# Designing an antibody against ribosomal protein uL23

The target is large ribosomal subunit protein uL23 from Thiobacillus denitrificans.

Target sequence: MGAISQERLLKVILAPVISEKSTRVADKLNQVVFRVLPDATKQEIGAAVASLFKVEVAGVQVLNVKGKVKRSGRVMGRRDSWKKAYVTLKPGQDIDFASGQ

Starting antibody Fv, each chain numbered sequentially: VH: QVQLVQSGGEVKKPGASVKVSCKASGYTFTRRPISWVRQAPGQGLEWMGWINPKRGRTNYEQKFQGRVTMTTDTSTGTAYMELRSLTSDDTAVYYCAREGLHPGYRIFISLYDVWGQGTTVTVSS VL: DIQLTQSPDSLAVSLGERATINCKSSQSLYLAFLKKNLLAWYQQKPGQPPKLLIYWASTRASGVPDRFSGSGSGTDFTLTISSLQAEDVAVYYCQQAVFSPYTFGGGTKVDIK

Predicted complex (target, then binder):
């Protein structure tokens, strides 16, 4: 396995996931939740978060979230599936998504 | 207003150490990392590392790893950079600089909106 | 490490004329999470610390005159001074903020012709 491309690490983290459930996970488990590229690996996600947020990562768990089936006229389709990442930070670390400065 | 005020210049002999201070004011010290950047005479800018005052975590450029120690004193709002085993190649102006913060996500960005005045360190035999 | 190559090393520009400085990165500086190119420009006058002019490749820092503009994306970036003033004589540096070590370009000295 070759080294992770630095250019790849700039692309893998797409957005934070902020919800009541993700807030409870952050409080209890020292985890932050992100939407990531569907083909992102745990290693890529961990490296990208560590670099982007200047934190130390203890672990990464991923979950594929299936898109809902939808109907548009005579056409059946599916909303895009996406990948969720739960990133556990080492003790004493956090990431603050508070709005404003 | 936001300021970073550094300690005065120093003359050192090869093999010695130097510890430069950087006193922050006008903002909450623990909310922004401090980077250290040096500039040899007539040369460009060289990033040395950053320290996050919240818990004291650091990241050093590889060439300084093992020779540099960055610390903070949150009670006085002061960052410190100690460089050991000095050689003449370490003669430079040393700057502290405050890292930027993305307004929406509070992501630290190594863009330096406030700089200290610089501390000249001269290493001569 | 990300290398930043500035060109030219120096230039002389008549007062009131346009100065153009280029910065080329060894890899893309675009960060998908922020949808921004993490490239900054600094001005440094003799005996002074650097001063932030431009961040995110094209956004002027507070208090910077609008004659300074940044452009470019990915790997190729430009700083333009649309009408050079006497106080603009300085060395200009680009700097990337995507990965440590957070490297600077070699600098471009701007003088009045």
């Amino acid at each position: 396995m070759g080294a992770i491309s630095q250019e790849r690490l700039l692309k893998v983290i797409l957005a934070p996931v902020i919800s009541e459930k993700s807030t409870r996970v952050a409080d209890k488990l020292n985890q932050v939740v992100f939407r990531v590229l569907p083909d992102a690996t745990k290693q890529e996600i961990g490296a990208a978060v560590a670099s982007l947020f200047k934190v130390e990562v203890a672990g990464v768990q991923v979950l594929n979230v299936k898109g809902k089936v939808k109907r548009s006229g005579r056409v059946m389709g599916r909303r895009d599936s996406w990948k969720k990442a739960y990133v556990t930070l080492k003790p004493g670390q956090d990431i603050d998504f508070a709005s404003g400065q | 207003q936001v300021q970073l005020v550094q300690s005065g210049g120093e003359v050192k002999k090869p093999g010695a150490s130097v510890k430069v201070s950087c006193k922050a004011s006008g903002y909450t010290f623990t909310r922004r990392p401090i980077s250290w950047v040096r500039q040899a005479p007539g040369q460009g800018l060289e990033w040395m590392g950053w320290i996050n005052p919240k818990r004291g975590r650091t990241n050093y450029e590889q060439k300084f790893q093992g020779r540099v120690t960055m610390t903070t004193d949150t009670s006085t709002g002061t960052a410190y950079m100690e460089l050991r085993s000095l050689t003449s190649d370490d003669t430079a102006v040393y700057y502290c600089a405050r890292e930027g913060l993305h307004p929406g996500y509070r992501i630290f960005i190594s863009l330096y909106d406030v700089w200290g005045q610089g501390t000249t360190v001269t290493v001569s035999s | 490490d990300i290398q930043l190559t500035q060109s030219p090393d120096s230039l002389a520009v008549s007062l009131g004329e346009r100065a153009t400085i280029n910065c080329k990165s060894s890899q893309s500086l675009y960060l998908a999470f922020l949808k921004k190119n993490l490239l900054a420009w600094y001005q440094q006058k003799p005996g002074q610390p650097p001063k932030l002019l431009i961040y995110w490749a094209s956004t002027r820092a507070s208090g910077v005159p609008d004659r300074f503009s940044g452009s470019g994306s990915g790997t190729d970036f430009t700083l333009t001074i649309s009408s050079l003033q006497a106080e603009d004589v300085a060395v200009y540096y680009c700097q990337q903020a995507v990965f440590s070590p957070y490297t600077f370009g070699g600098g471009t000295k701007v003088d009045i012709k």

All structures and binding effects here are predicted by computation, not measured.

## Candidate 1

Heavy Phe108, in CDR-H3, rests against target Lys54. What follows from editing phenylalanine 108 to asparagine?

Result: The candidate is expected to be a stronger binder and becomes the working design. Asn108 only grazes Lys54. Heavy Arg57 reaches target Gln93, while heavy Ile107 and light Phe33 leave target Leu52. A small polar residue may suit the charged lysine's surroundings better than a ring.

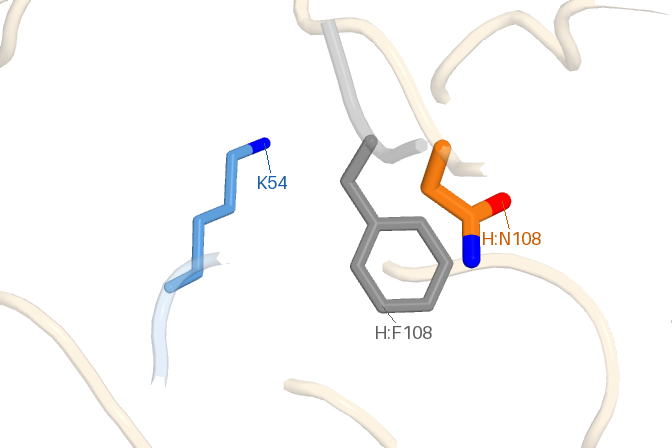
Heavy phenylalanine 108 to asparagine beside target Lys54, with the old side chain gray, the new orange and the target blue. Here and below, any dashes link polar atoms that lie close in one sampled model; a bond that most other predictions lack is treated as absent in the text.

## Candidate 2

The edits are heavy arginine 57 to lysine and leucine 101 to isoleucine, with light tyrosine 30 to tryptophan and phenylalanine 99 to proline. Arg57 touches target Gln93, Leu101 has no lasting contact, Tyr30 brushes target Leu10, and Phe99 covers target Gln6, Leu9, Leu10 and Ser51. How does this compare?

Result: It performs about level in silico, so the working design stays. Heavy Lys57 hydrogen-bonds to target Val55's backbone, and light Pro99 meets target Leu9, Ser51 and Leu52. Gains may offset losses, which include hydrogen bonds to target Gln6, Glu7 and Gly92.

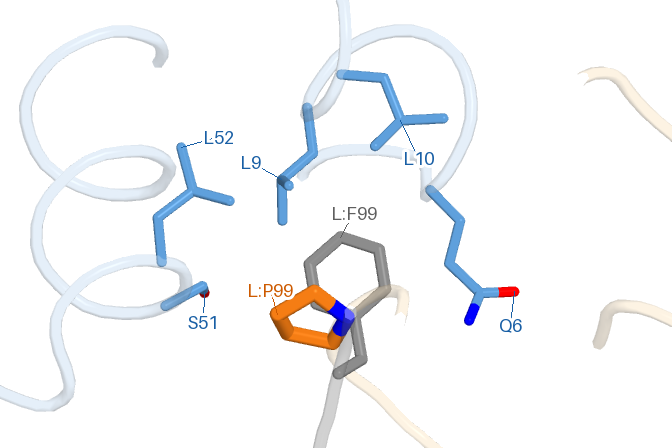
Light phenylalanine 99 to proline, with target Gln6, Leu9, Leu10, Ser51 and Leu52.

## Candidate 3

Heavy Arg55 hydrogen-bonds to target Gly92's backbone and heavy Ser110 to target Lys54. Light Gln27 bonds to target Gln6, and light Val98 touches target Leu10. What if arginine 55 goes to tyrosine, serine 110 to tryptophan, glutamine 27 to asparagine and valine 98 to methionine?

Result: A far weaker binder is expected. Tyr55 leans on target Gln93 and Met98 keeps Leu10, but Trp110 and Asn27 lose contact. CDR-L1's backbone bonds to target Glu7 and Leu10 also vanish, suggesting a broad loss of polar anchoring.

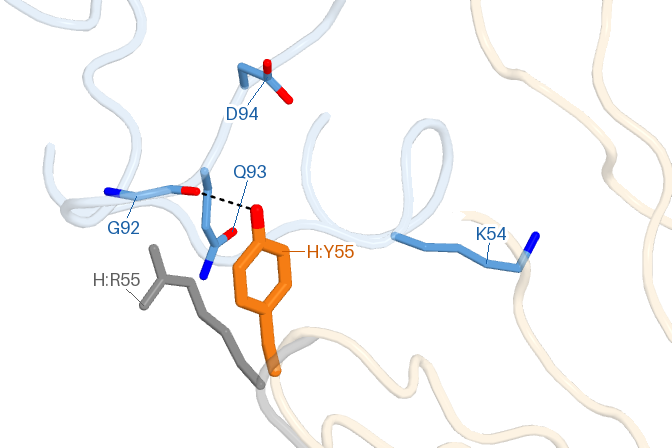
Heavy arginine 55 to tyrosine near target Lys54, Gly92, Gln93 and Asp94, with the old binder laid onto the new pose.

## Candidate 4

In heavy CDR-H3, Pro103 has no stable contact and Arg106 lies against target Ala98 and Ser99. What comes of proline 103 to lysine with arginine 106 to asparagine?

Result: The pair outperforms the working design in silico and is carried forward. Lys103 stays off the target, while Asn106 hydrogen-bonds to target Asp96's backbone. The short amide may fit this stretch better, though neither edit is tested alone.

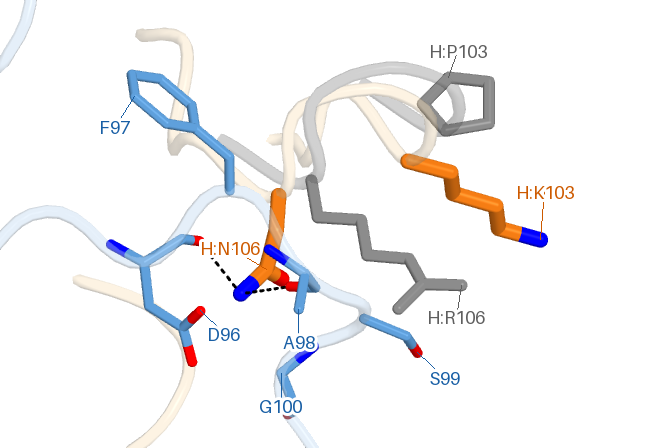
Heavy arginine 106 to asparagine and proline 103 to lysine, with target Asp96 through Gly100.

## Candidate 5

Light Ser28 bonds through its backbone to target Glu7, and light Tyr102 skims target Lys54. How do serine 28 to aspartate and tyrosine 102 to alanine fare?

Result: This candidate underperforms in silico. Asp28 gains a salt bridge with target Lys11 but loses the backbone bond and sits near the negative Glu7. Repulsion may contribute, as may Ala102's loss of contact.

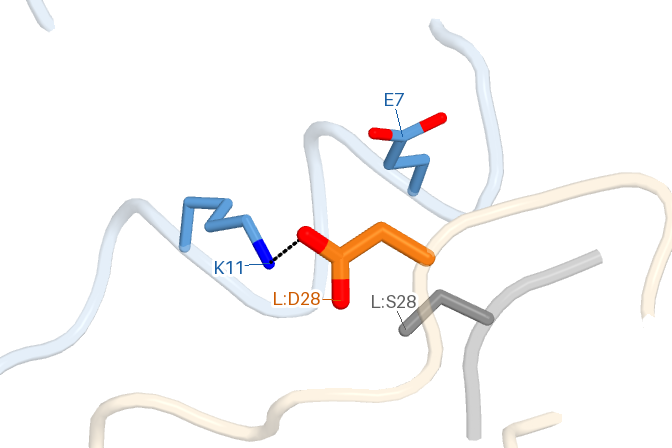
Light serine 28 to aspartate, with target Glu7 and Lys11.

## Candidate 6

Heavy Arg55, in CDR-H2, hydrogen-bonds to target Gly92's backbone. What does arginine 55 to asparagine do alone?

Result: Predicted binding is essentially unchanged, and the edit is not kept. Asn55 only brushes target Gly92 and Gln93, while heavy Asn106 gains target Phe97. The arginine's bond appears dispensable.

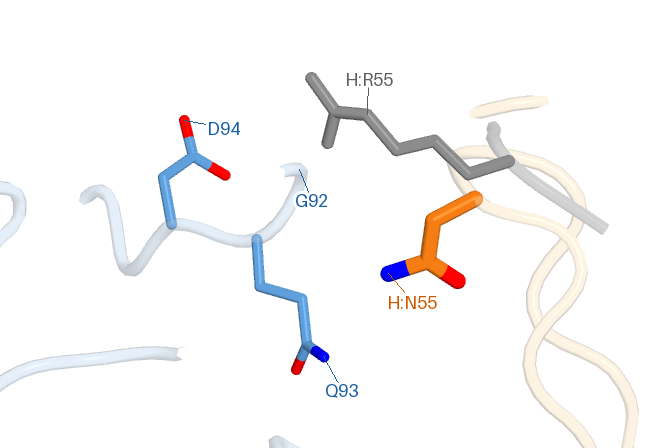
Heavy arginine 55 to asparagine, with target Gly92, Gln93 and Asp94.

## Candidate 7

This candidate takes heavy arginine 55 to threonine and glutamate 99 to phenylalanine, plus light serine 28 to lysine and alanine 32 to lysine. The old residues bond, respectively, to target Gly92, Lys54, Glu7 and Leu10, with Glu99 forming a salt bridge. What happens?

Result: It is expected to bind far more weakly. Thr55 and Lys28 make only glancing contact, while Lys32 keeps its backbone bond and touches target Lys11 and Leu14. Phe99 meets Lys54 without balancing its charge, and heavy Ser110's bond there gives way to one from light Tyr102. The lost salt bridge is a plausible cause among several.

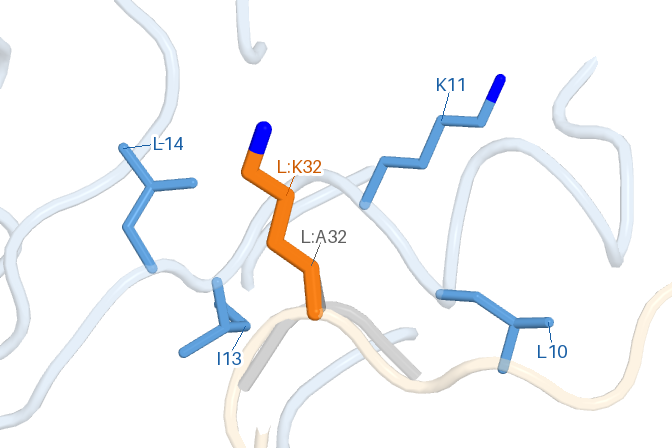
Light alanine 32 to lysine, with target Leu10, Lys11, Ile13 and Leu14.

## Candidate 8

Heavy Arg55 still lies against target Gly92 and bonds to its backbone. What about arginine 55 to serine?

Result: The candidate roughly ties the working design in silico and is set aside. Ser55 holds no lasting contact, again suggesting that this position contributes little.

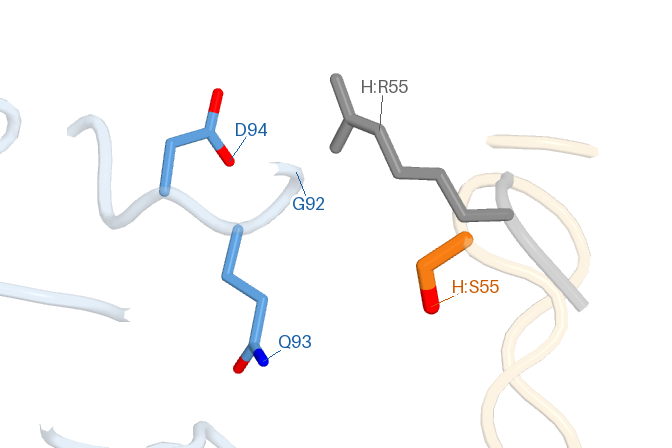
Heavy arginine 55 to serine, with target Gly92, Gln93 and Asp94.

## Candidate 9

Heavy Arg57 bonds to target Lys54's backbone and touches target Gln93, while heavy Tyr105 rests on target Pro16 and Phe97. What is the effect of arginine 57 to alanine with tyrosine 105 to phenylalanine?

Result: A weaker binder is expected. Ala57 loses contact, and light Phe33 leaves target Phe97. Since Phe105 retains the tyrosine's partners, shortening residue 57 is the likelier cause, though the hydroxyl could matter.

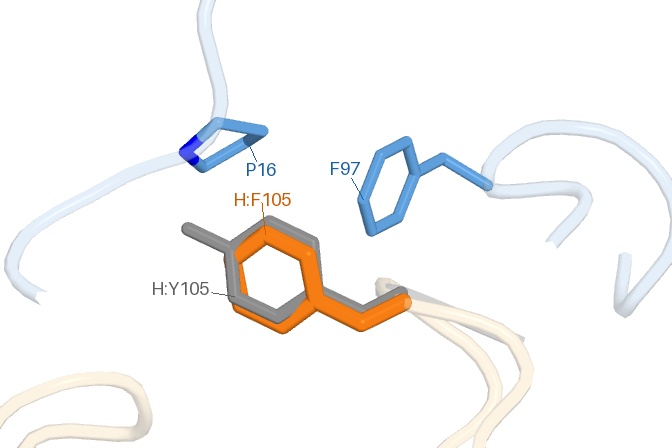
Heavy tyrosine 105 to phenylalanine, with target Pro16 and Phe97.

## Candidate 10

Heavy tyrosine 105 to glutamate comes with light serine 28 to histidine, tyrosine 30 to glutamine and alanine 32 to proline. Tyr105 touches target Pro16 and Phe97, Tyr30 grazes target Leu10, and Ser28 and Ala32 bond through their backbones to target Glu7 and Leu10. What is the outcome?

Result: The candidate underperforms badly in silico, with no reliable pose from which to read contacts. Proline lacks a backbone NH and may distort CDR-L1, while glutamate would bring charge to a nonpolar patch. Either could contribute.

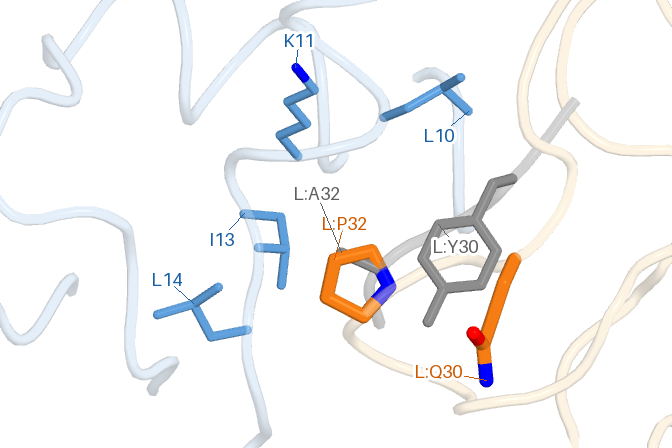
Light alanine 32 to proline and tyrosine 30 to glutamine, with target Leu10, Lys11, Ile13 and Leu14.

## Candidate 11

Heavy Arg57 and Asn106 bond to the target backbone at Lys54 and Asp96. Light Leu31 touches target Leu10 and Leu52, and light Phe33 nestles among target Ile13, Ala15, Pro16, Phe34, Phe53 and Phe97. What follows from arginine 57 to lysine, asparagine 106 to leucine, leucine 31 to tyrosine and phenylalanine 33 to leucine?

Result: Expected binding is much weaker. Both backbone bonds disappear, although Tyr31 keeps the leucine's partners. Leu33 gains target Leu52 but misses Pro16, Phe34 and Phe97, so an underfilled pocket probably adds to the loss.

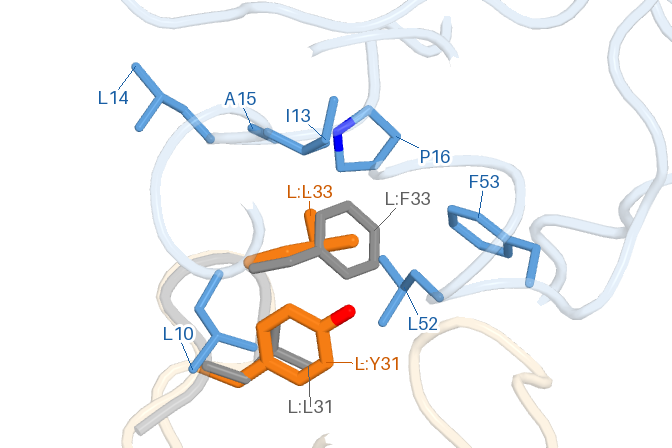
Light phenylalanine 33 to leucine and leucine 31 to tyrosine, with target Leu10, Ile13 through Pro16, Leu52 and Phe53.

## Candidate 12

Light Phe33, in CDR-L1, occupies the hydrophobic pocket lined by target Ile13, Phe34 and Phe53. How does phenylalanine 33 to asparagine fare alone?

Result: It is expected to be a far weaker binder, and its placement is uncertain. This lone edit marks Phe33 as a key residue, probably because a small polar amide cannot replace a ring among nonpolar side chains.

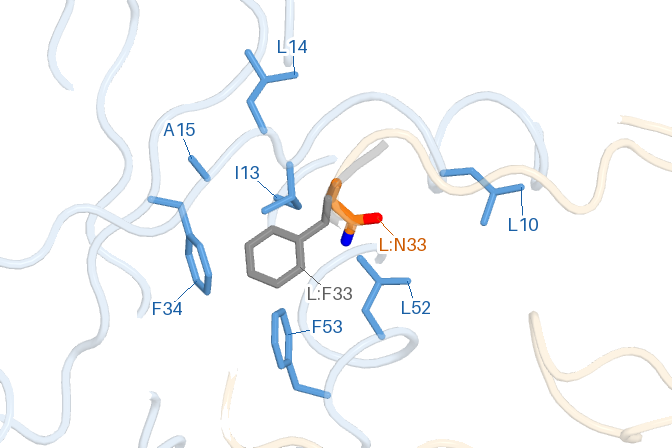
Light phenylalanine 33 to asparagine, laid onto the earlier design's pose, with target Leu10, Ile13, Leu14, Ala15, Phe34, Leu52 and Phe53.

## Candidate 13

The edits are heavy glutamate 99 to methionine and tyrosine 105 to leucine, with light phenylalanine 33 to leucine and phenylalanine 99 to serine. Glu99 pairs with target Lys54, Tyr105 touches target Pro16 and Phe97, Phe33 fills the pocket, and Phe99 covers target Leu9 and Leu10. What do they do together?

Result: In silico the candidate underperforms severely and finds no dependable pose. Removing a salt bridge along with aromatic packing probably costs too much, but the blame cannot be divided.

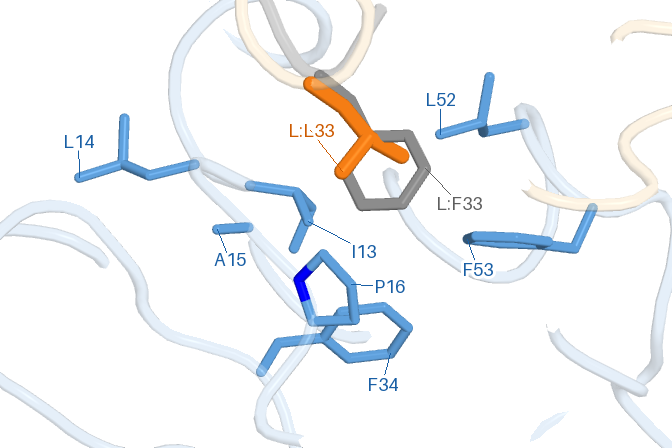
Light phenylalanine 33 to leucine, with target Ile13 through Pro16, Phe34, Leu52 and Phe53.

## Candidate 14

Heavy Arg31 and Pro33, in CDR-H1, have no lasting contacts, and heavy Arg55 bonds to target Gly92. Light Ala32 bonds to target Leu10's backbone and touches target Lys11. What about arginine 31 to lysine, proline 33 to phenylalanine, arginine 55 to asparagine and alanine 32 to valine?

Result: Expected to be a stronger binder, this becomes the working design. Heavy Phe33 lies against target Lys54, and light Val32 adds packing on Leu10 while keeping the backbone bond. Lys31 stays clear, Asn55 bonds to Gly92, and heavy Arg57 gains a salt bridge with target Glu56. The added packing may help, but no edit can be credited alone.

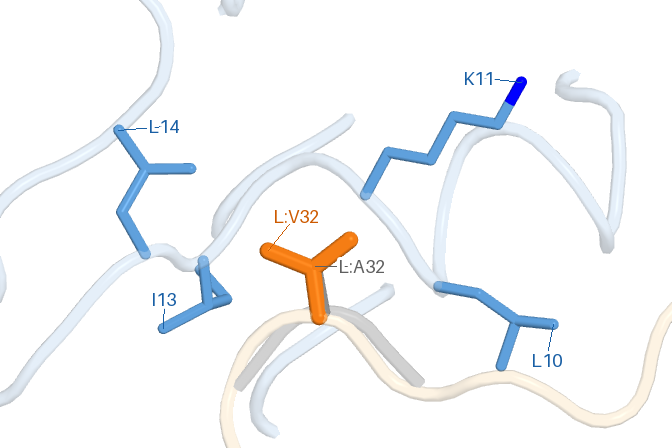
Light alanine 32 to valine, with target Leu10, Lys11, Ile13 and Leu14.

## Candidate 15

Heavy Tyr105 sits on target Pro16 and Phe97. What does tyrosine 105 to tryptophan change?

Result: Performance in silico is about the same, so tyrosine stays. Trp105 meets the same partners, suggesting that a larger ring fits but adds little.

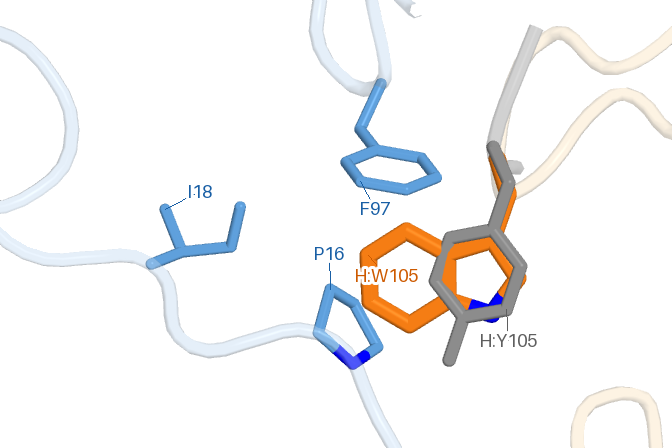
Heavy tyrosine 105 to tryptophan, with target Pro16, Ile18 and Phe97.

## Candidate 16

Heavy Ile109 grazes target Lys54, and light Ser28 bonds through its backbone to target Glu7. How do isoleucine 109 to leucine and serine 28 to glycine compare?

Result: Comparable binding is expected, and neither edit is kept. Both contacts persist, though heavy Asn106 leaves target Gly100. The Glu7 bond apparently needs no side chain.

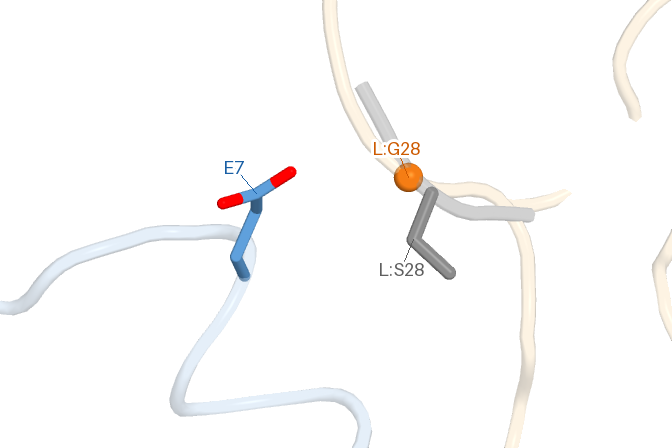
Light serine 28 to glycine, with target Glu7.

## Candidate 17

Heavy Phe33 rests on target Lys54, and light Phe99 covers target Gln6, Leu9, Leu10 and Ser51. What comes of phenylalanine 33 to tryptophan with phenylalanine 99 to threonine?

Result: The candidate holds level in silico and is not adopted. Trp33 stays on Lys54, but Thr99 touches only Gln6. Hydrogen bonds to target Gly92 and Gln6 and the salt bridge to target Glu56 also go. The contacts do not explain the tie.

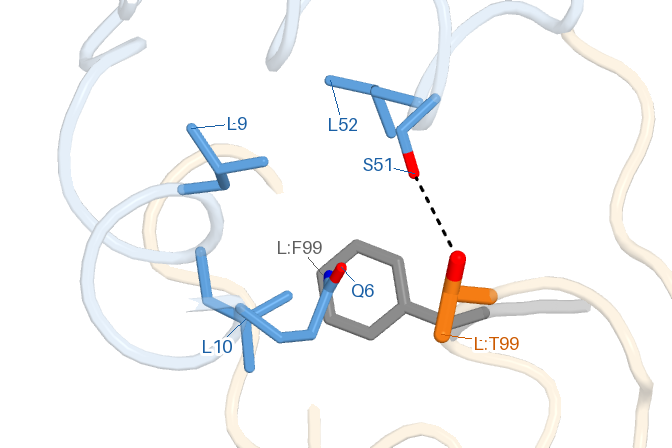
Light phenylalanine 99 to threonine, with target Gln6, Leu9, Leu10, Ser51 and Leu52.

## The final design

Candidate 14, which includes the edits of candidates 1 and 4, is the best overall. It far outperforms the start in silico, with a confidently predicted interface.

Final sequence: VH: QVQLVQSGGEVKKPGASVKVSCKASGYTFTKRFISWVRQAPGQGLEWMGWINPKNGRTNYEQKFQGRVTMTTDTSTGTAYMELRSLTSDDTAVYYCAREGLHKGYNINISLYDVWGQGTTVTVSS VL: DIQLTQSPDSLAVSLGERATINCKSSQSLYLVFLKKNLLAWYQQKPGQPPKLLIYWASTRASGVPDRFSGSGSGTDFTLTISSLQAEDVAVYYCQQAVFSPYTFGGGTKVDIK

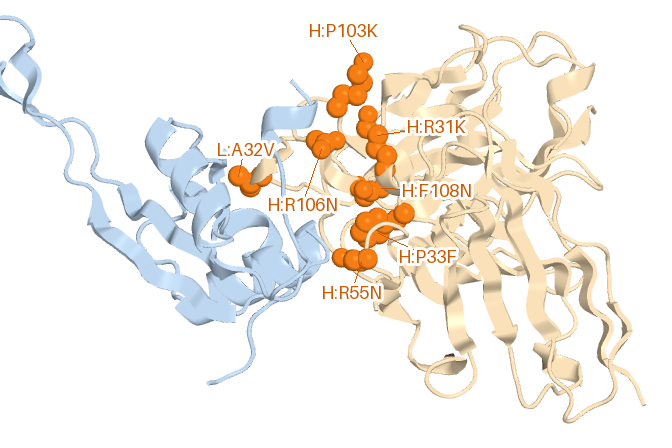
The final complex, with the target pale blue, the binder pale orange and side chains that differ from the start as orange spheres.

## What this target wants

The predictions favor an aromatic anchor, light Phe33, in the pocket of target Ile13, Ala15, Pro16, Phe34, Phe53 and Phe97. A second ring at heavy 105, tyrosine or tryptophan, covers target Pro16 and Phe97. Nonpolar light Leu31 and Val32 meet target Leu10, supported by CDR-L1's backbone bonds to Leu10 and Glu7.

Around target Lys54, they favor a salt bridge from heavy Glu99, a hydrogen bond from heavy Ser110, packing from heavy Phe33 and Trp50, and asparagine over phenylalanine at heavy 108. Heavy Arg57 and Lys54 pair with target Glu56 and Asp94, and heavy Asn106 bonds to target Asp96's backbone. Heavy 55 and light 99 appear more forgiving.

The clearest thing to avoid is a small polar residue at light 33. On evidence from combined edits only, the predictions also disfavor leucine there, an acid beside target Glu7, proline at light 32, alanine at heavy 57 and loss of the charge at heavy 99.